# Side-chain choices in a minibinder for antibiotic biosynthesis monooxygenase

The target was antibiotic biosynthesis monooxygenase from Pseudomonadota.

Target sequence: MTTTPTTAHPAFRVDRFDVPPTALEPFMARLRTTQRLLGELEGCRQNLVLQGTERGDSIAVVTIVEWSSEHAMAAAKTAMQAHYAHEGFEPAAFMRELRVRPDMDVYRPV

Starting binder sequence: SNEDETEIKLQTIRNLAKLLISLFRENADADDDEEEMIRSIAAGFIKKILELLGELDGESAEEAIEFIKKKANQ

This is the structural model for those sequences.
């Protein structure tokens, strides 16, 4: 039973992608659009796109998005899913076609 | 909680309104084929907004509608 008002806690969405070099251009083009739109949504604080050096057959790309709360992150997720659906964009299929391997998770500060 | 769910729906509606405005702003020079696609995407946002409004109580729905009106006048 909660006895006090809950202070909103930041949530960090951290996505790591292993991107084949031949897929980098189309992958980054879509990623830039997605990250720009996320930056306009309520509660988006930090919005970083990071690219590593090529290692073997892939280049690491990392996005880090800080949301002011889990509520803000959930609301952003719903809005972006509606955008994708009506645009006809399927992120999983897109990444599969480009052979991009994602690792996506949510973190909170300690 | 019901308050958490209501807040998420309100934030979602506000986000959809922002995306709708961004869609038109970034496609101001669209040709006829592009305009048709843009209108279809916009209709999808509007449909989702109306769905969420229907899930809110009257006070919360009025709050969401006032935000949309304010944003449309900017």
């Amino acid at each position: 039973m909660t006895t006090t008002p809950t202070t909103a806690h930041p949530a960090f969405r951290v996505d790591r992608f292993d991107v084949p070099p031949t897929a980098l251009e189309p992958f980054m083009a879509r990623l830039r659009t997605t990250q720009r739109l996320l930056g306009e949504l309520e509660g988006c604080r930090q919005n970083l796109v990071l690219q590593g050096t090529e290692r073997g057959d892939s280049i690491a790309v990392v996005t880090i998005v800080e949301w002011s709360s889990e509520h803000a992150m959930a609301a952003a997720k719903t809005a972006m899913q509606a955008h994708y659906a009506h645009e006809g964009f399927e992120p999983a299929a897109f990444m599969r076609e480009l052979r991009v391997r994602p690792d996506m998770d949510v973190y909170r500060p300690v | 909680s019901n308050e958490d769910e209501t807040e998420i729906k309100l934030q979602t509606i506000r986000n959809l309104a922002k995306l709708l405005i961004s869609l038109f702003r970034e496609n101001a020079d669209a040709d006829d084929d592009e305009e048709e696609m843009i209108r279809s995407i916009a209709a999808g946002f509007i449909k989702k907004i109306l769905e969420l409004l229907g899930e809110l109580d009257g006070e919360s729905a009025e709050e969401a509608i006032e935000f949309i009106k304010k944003k449309a006048n900017q």

All structures and changes in binding came from prediction, not measurement.

## The middle and far end of the binder's first helix

The first step replaced binder Leu19 with Pro, and the variant was predicted to engage the target far less strongly than the starting design. Leucine had nestled among the target's hydrophobic Leu37, Leu41, Ala79 and Met80; with proline, the binder could not be placed reliably. Proline lacks the backbone NH needed for helical hydrogen bonding, so it may have distorted the helix. The starting design remained the incumbent, the best so far and the basis for the next step.

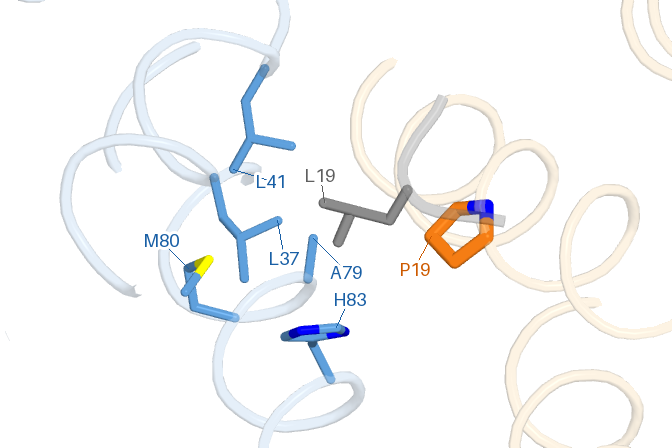
Binder Leu19 to Pro, with the old side chain gray, the new one orange, and target Leu37, Leu41, Ala79, Met80 and His83 blue. Dashes in these pictures mark polar contacts in a single prediction; the discussion ignores those that don't recur across predictions.

Changing binder Leu19 to Tyr was predicted to loosen the binder's hold on the target. The ring kept leucine's partners, reached target His83 and hydrogen-bonded to the backbone of target Leu37, while binder Ile8 lost touch with target Ala75. Burying a hydroxyl strips it of water, a cost the new bond may not have repaid.

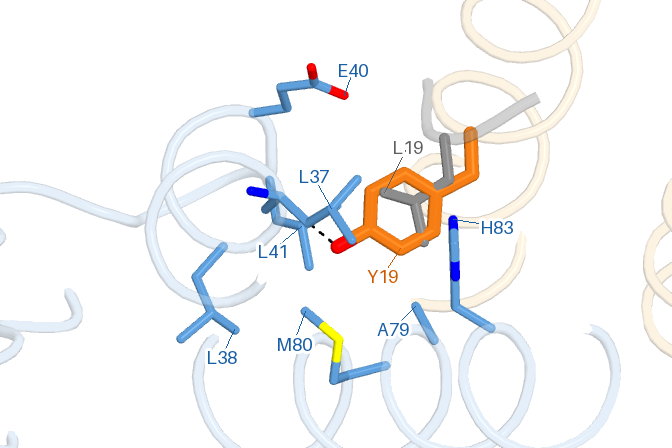
Binder Leu19 to Tyr among target Leu37, Leu41, Ala79, Met80 and His83.

The binder's Glu26 to Trp variant was expected to bind less avidly than the incumbent. Glutamate had formed a salt bridge with target Arg36, despite lying near the like charge of target Glu40. Tryptophan rested against both residues and target Leu37, but this packing was apparently a poor exchange for the charge pair.

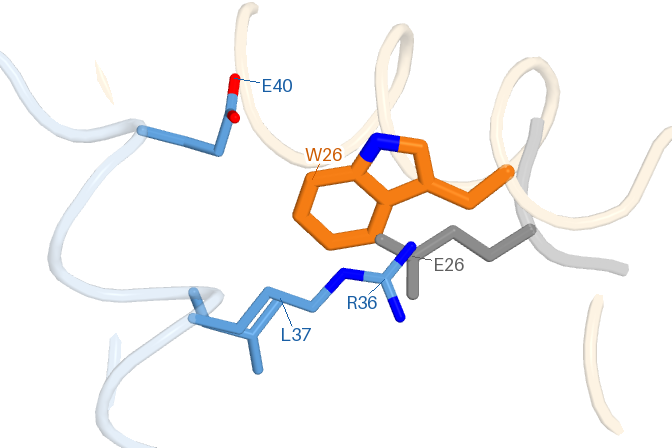
Binder Glu26 to Trp beside target Arg36, Leu37 and Glu40.

## Opposite target Ala79, Ala82 and His86

With Gly44 to Ser, in its second helix, the binder was predicted to bind worse. Glycine had only grazed target His86, and the serine variant gave no dependable binding arrangement. There may have been little room for a side chain, although the contacts did not establish this.

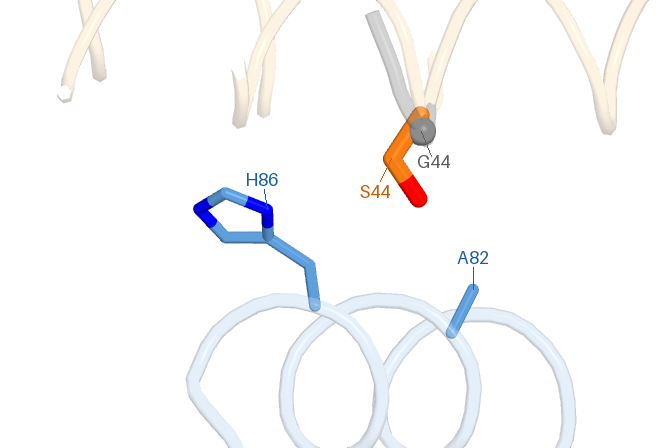
Binder Gly44 to Ser near target Ala82 and His86.

For binder Leu16 to Phe, the computed verdict was weaker binding. Leucine had leaned on target Ala79, and phenylalanine extended this contact to target Ala82. However, binder Thr12 lost its contact with target Ala75, and binder Glu7 came near the similarly charged target Glu42. The larger ring may have nudged the helix out of its preferred seat.

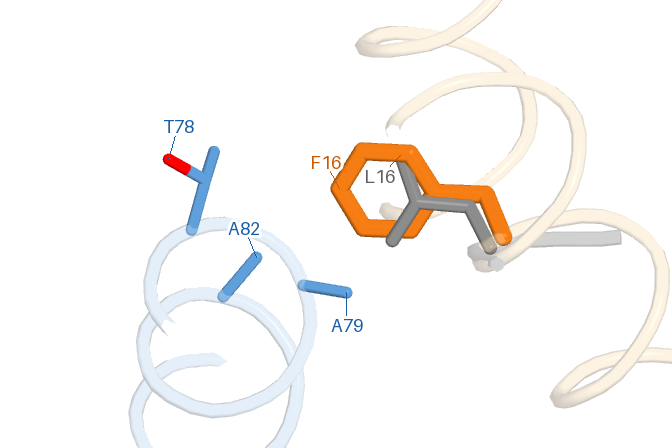
Binder Leu16 to Phe opposite target Thr78, Ala79 and Ala82.

## Around target His71 and the Glu42 loop

When binder Gln11 was changed to Asn, predicted affinity decreased. Glutamine had lain against target His71 and Ala72, hydrogen-bonding to the latter's backbone. Asparagine, one methylene shorter, scarcely reached either. The salt bridge to target Glu42 also passed from binder Arg14 to binder Lys18, and binder Asn15 gained a hydrogen bond to the backbone of target Ala75. These adjustments seemingly could not offset the lost reach.

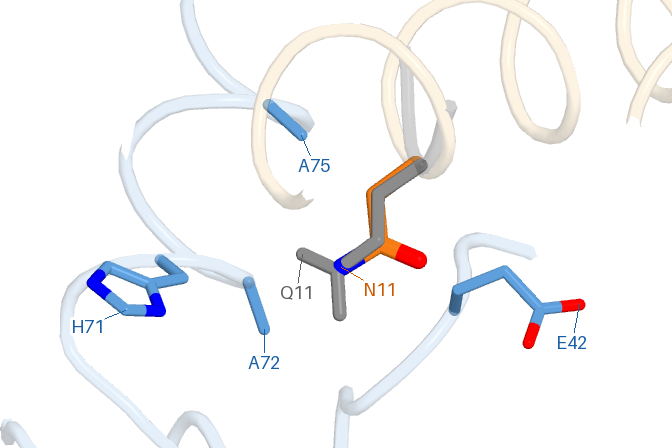
Binder Gln11 to Asn near target Glu42, His71, Ala72 and Ala75.

The next step combined Asp4 to Lys with Arg14 to Val, and the modelled binder engaged the target far less strongly than the incumbent did. Aspartate had touched and hydrogen-bonded to target His71, while arginine had formed a salt bridge with target Glu42. Without them, no convincing complex emerged. Either replacement, or both, could have been responsible.

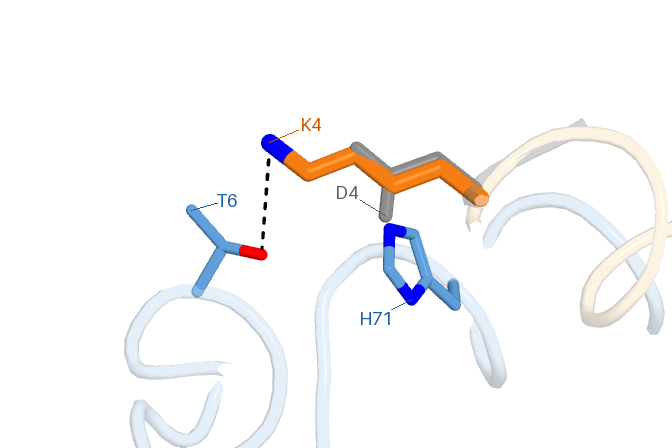
Binder Asp4 to Lys with target Thr6 and His71.

Ile8 to Tyr was predicted to leave the binder holding the target less tightly. Tyrosine retained isoleucine's contacts with target His71, Ala74 and Ala75, and added hydrogen bonds to target His71 and Thr78. Yet binder Asp4 and Thr12 lost packing, and binder Gln11 lost its hydrogen bond to target Ala72. Accommodating the ring appeared to cost its neighbours more than it contributed.

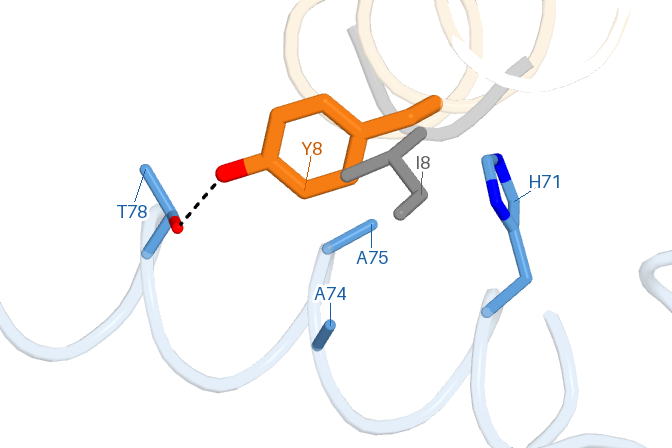
Binder Ile8 to Tyr against target His71, Ala74, Ala75 and Thr78.

The binder's Lys18 to Asn variant was expected to bind far less avidly than the incumbent. Lysine had merely brushed target Glu40, Leu41 and Glu42, yet the variant had no trustworthy placement. Such light contacts did not explain so large a loss, though positive charge near the glutamates may have mattered.

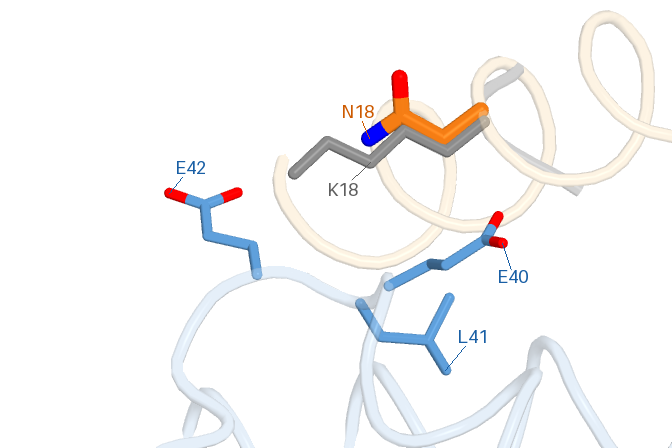
Binder Lys18 to Asn, overlaid on the incumbent's pose, near target Glu40, Leu41 and Glu42.

## The patch around target Leu37

With Leu19 to Glu, the binder was computed to bind far worse. Leucine's packing among target Leu37, Leu41, Ala79 and Met80 gave way to a complex too uncertain to interpret. A carboxylate is costly to remove from water, and these nonpolar side chains presumably offered little compensation.

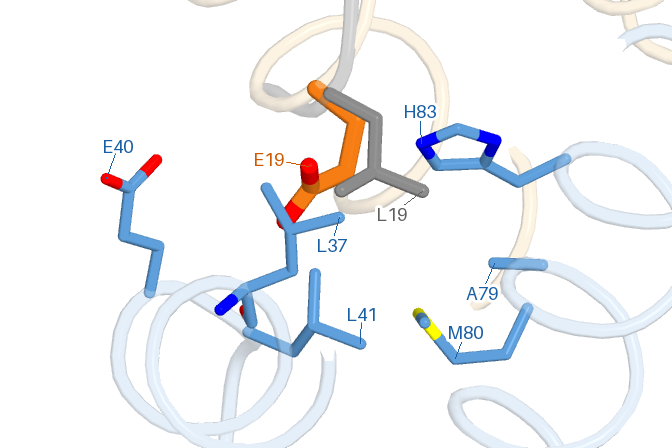
Binder Leu19 to Glu, overlaid on the incumbent's pose, among target Leu37, Leu41, Ala79 and Met80.

## The early turns of the binder's first helix

For binder Gln11 to Leu, the prediction came down to this: far better binding. Leucine gave up glutamine's packing and hydrogen bond at target Ala72 and settled against target Glu42, His71 and Ala75. Binder Arg14, Asn15 and Lys18 all gained packing against target Glu42, although the arginine's salt bridge was lost. A nonpolar side chain may have let this stretch fit more snugly against the target's loop. This variant became the incumbent.

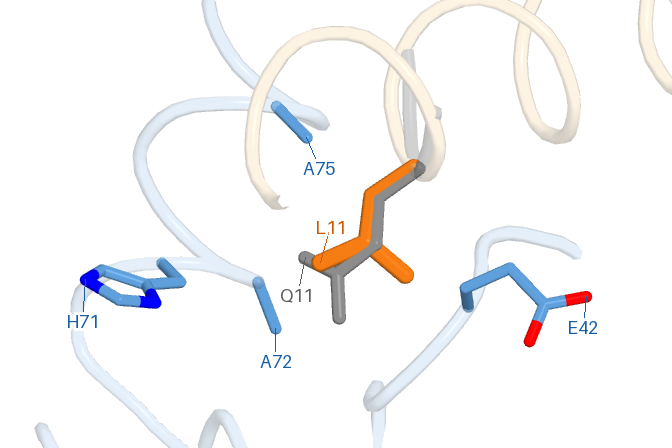
Binder Gln11 to Leu near target Glu42, His71, Ala72 and Ala75.

When binder Ile8 was changed to Val, predicted affinity stayed about the same. Valine touched target His71, Ala74 and Ala75 just as isoleucine had, suggesting that a compact, branched hydrophobic side chain was sufficient. The incumbent kept Ile8.

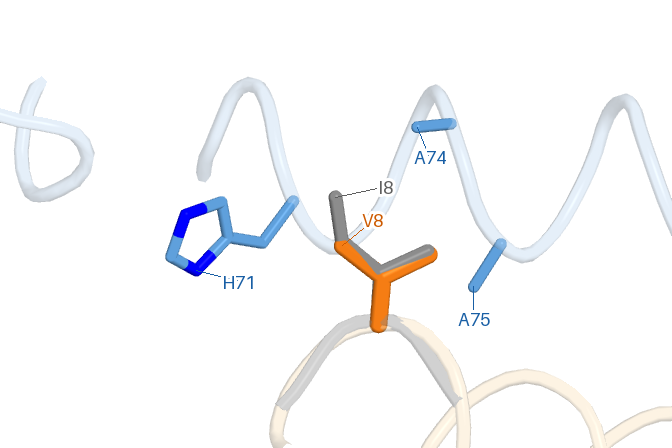
Binder Ile8 to Val against target His71, Ala74 and Ala75.

## Between target Leu37 and Met80

A binder carrying both Leu19 to Phe and Phe24 to Leu was predicted to engage the target more strongly than the incumbent did. In the incumbent, Leu19 had contacted target Leu37, Leu41, Ala79 and His83; phenylalanine covered these and target Met80. Binder position 24 made no lasting target contact with either side chain. Among other shifts, binder Arg14 regained its salt bridge with target Glu42, while binder Glu26 lost its own with target Arg36.

Fuller hydrophobic packing was a plausible explanation, but neither replacement was tested alone. Both were carried forward in the new incumbent.

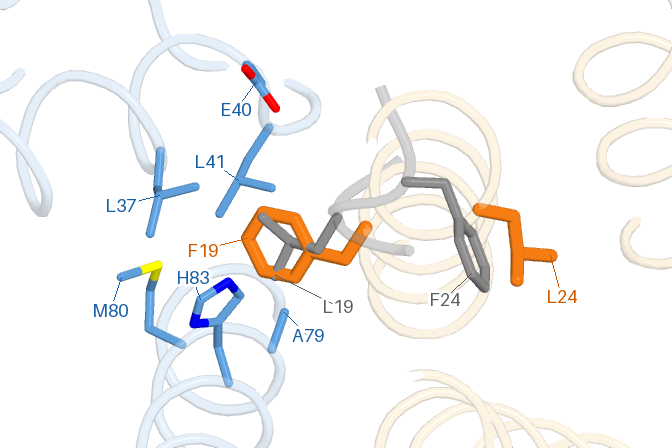
Binder Leu19 to Phe and Phe24 to Leu, with target Leu37, Leu41, Ala79, Met80 and His83.

Changing binder Phe19 to Tyr was predicted to leave the target held less tightly. The ring kept the same partners and hydrogen-bonded to the backbone of target Leu37, while the salt bridge from binder Arg14 to target Glu42 disappeared. Because only a hydroxyl had been added, this step strengthened the inference that the patch disfavoured polar groups.

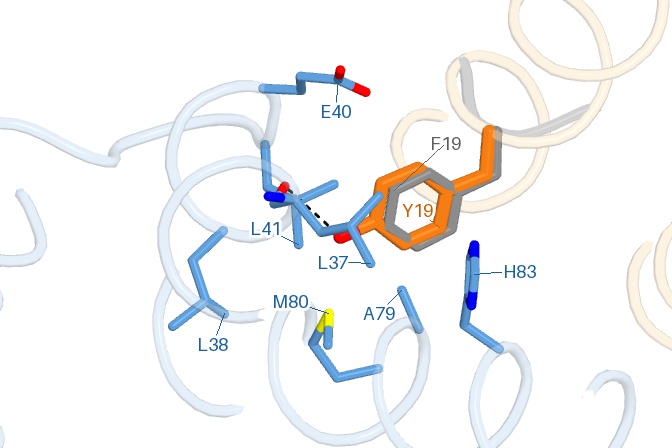
Binder Phe19 to Tyr among target Leu37, Leu41, Ala79, Met80 and His83.

## Along the target helix from Thr78 to His86

The binder's Gly44 to Ile variant was expected to bind far less avidly than the incumbent. Isoleucine pressed against target His86, which glycine had hardly met, but binder Asn15 lost a hydrogen bond to the backbone of target Ala75. Together with the serine result, this suggested that a side chain here interfered with the binder's seating.

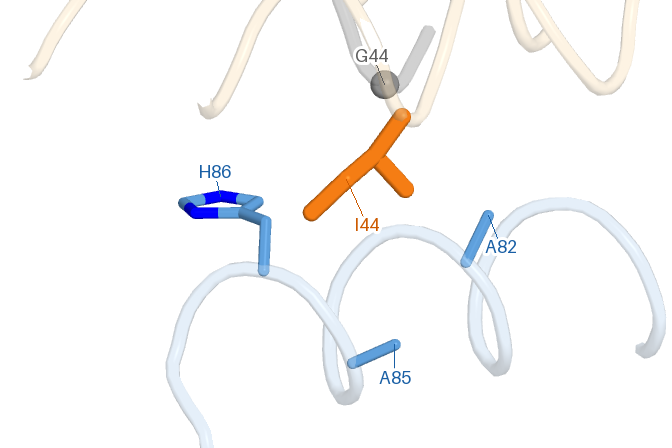
Binder Gly44 to Ile near target Ala82, Ala85 and His86.

With Leu16 to Ala, the binder was predicted to bind far worse. Alanine could not maintain leucine's contact with target Ala79. Binder Asn15 also lost its packing against target Glu42 and its hydrogen bond to target Ala75, although binder Leu11 gained contact with that alanine. Since phenylalanine had also fared worse, position 16 appeared to need an intermediate size.

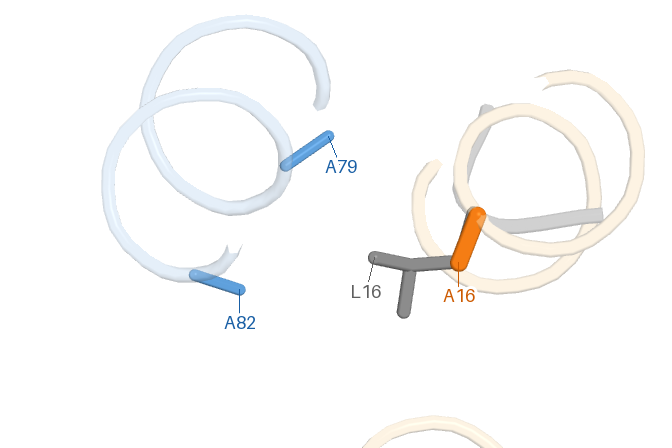
Binder Leu16 to Ala opposite target Ala79 and Ala82.

For binder Lys48 to Asp, the computed upshot was better binding. Lysine had only skimmed target Thr78, whereas aspartate hydrogen-bonded to target His86. A short carboxylate can accept a hydrogen bond from histidine, which may have steadied the second helix. Binder Glu26 also recovered its salt bridge with target Arg36, and binder Ile8 and Ile41 gained contact with target Ala75 and Glu87, respectively, while binder Phe45 left target Ala82. The replacement was kept.

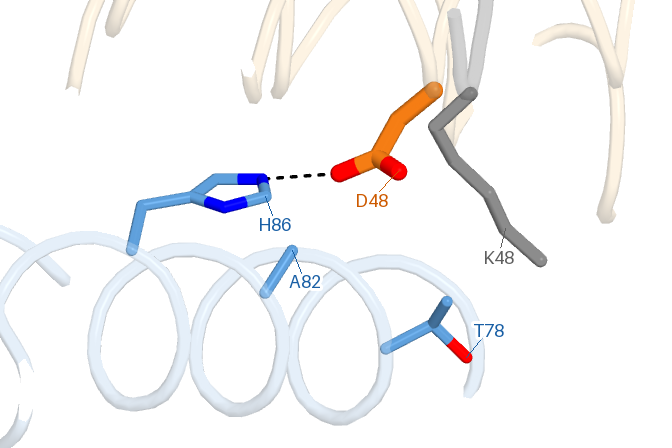
Binder Lys48 to Asp near target Thr78, Ala82 and His86.

## The interface as a whole

The best design carried Gln11 to Leu, Leu19 to Phe, Phe24 to Leu and Lys48 to Asp. It was predicted to bind far better than the starting design, and its interface was modelled with confidence.

Final binder sequence: SNEDETEIKLLTIRNLAKFLISLLRENADADDDEEEMIRSIAAGFIKDILELLGELDGESAEEAIEFIKKKANQ

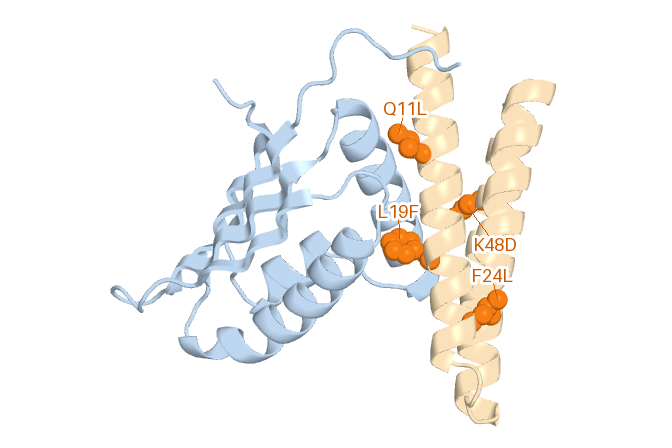
The final complex, with the target pale blue, the binder pale orange and the side chains that differ from the start as orange spheres.

The predictions favoured a hydrophobic face on the binder's first helix: Ile or Val at position 8, Leu at 11 and 16, and a large nonpolar residue at 19, where Phe did best in company with Leu24. Polar residues bordered this face, with binder Asp4 meeting target His71, binder Arg14 and Lys18 pairing with target Glu42, and binder Glu26 pairing with target Arg36. On the binder's second helix, the predictions favoured Gly44 and Asp48 beside target His86.

They disfavoured proline or polar groups at binder position 19, bulky rings at 8, 16 and 26, shortened side chains at 11 and 16, Ser or Ile at 44, and the tested replacements of the bordering charged residues. Added contacts alone were a poor guide to predicted affinity, because a side chain that gained a bond often disturbed those of its neighbours.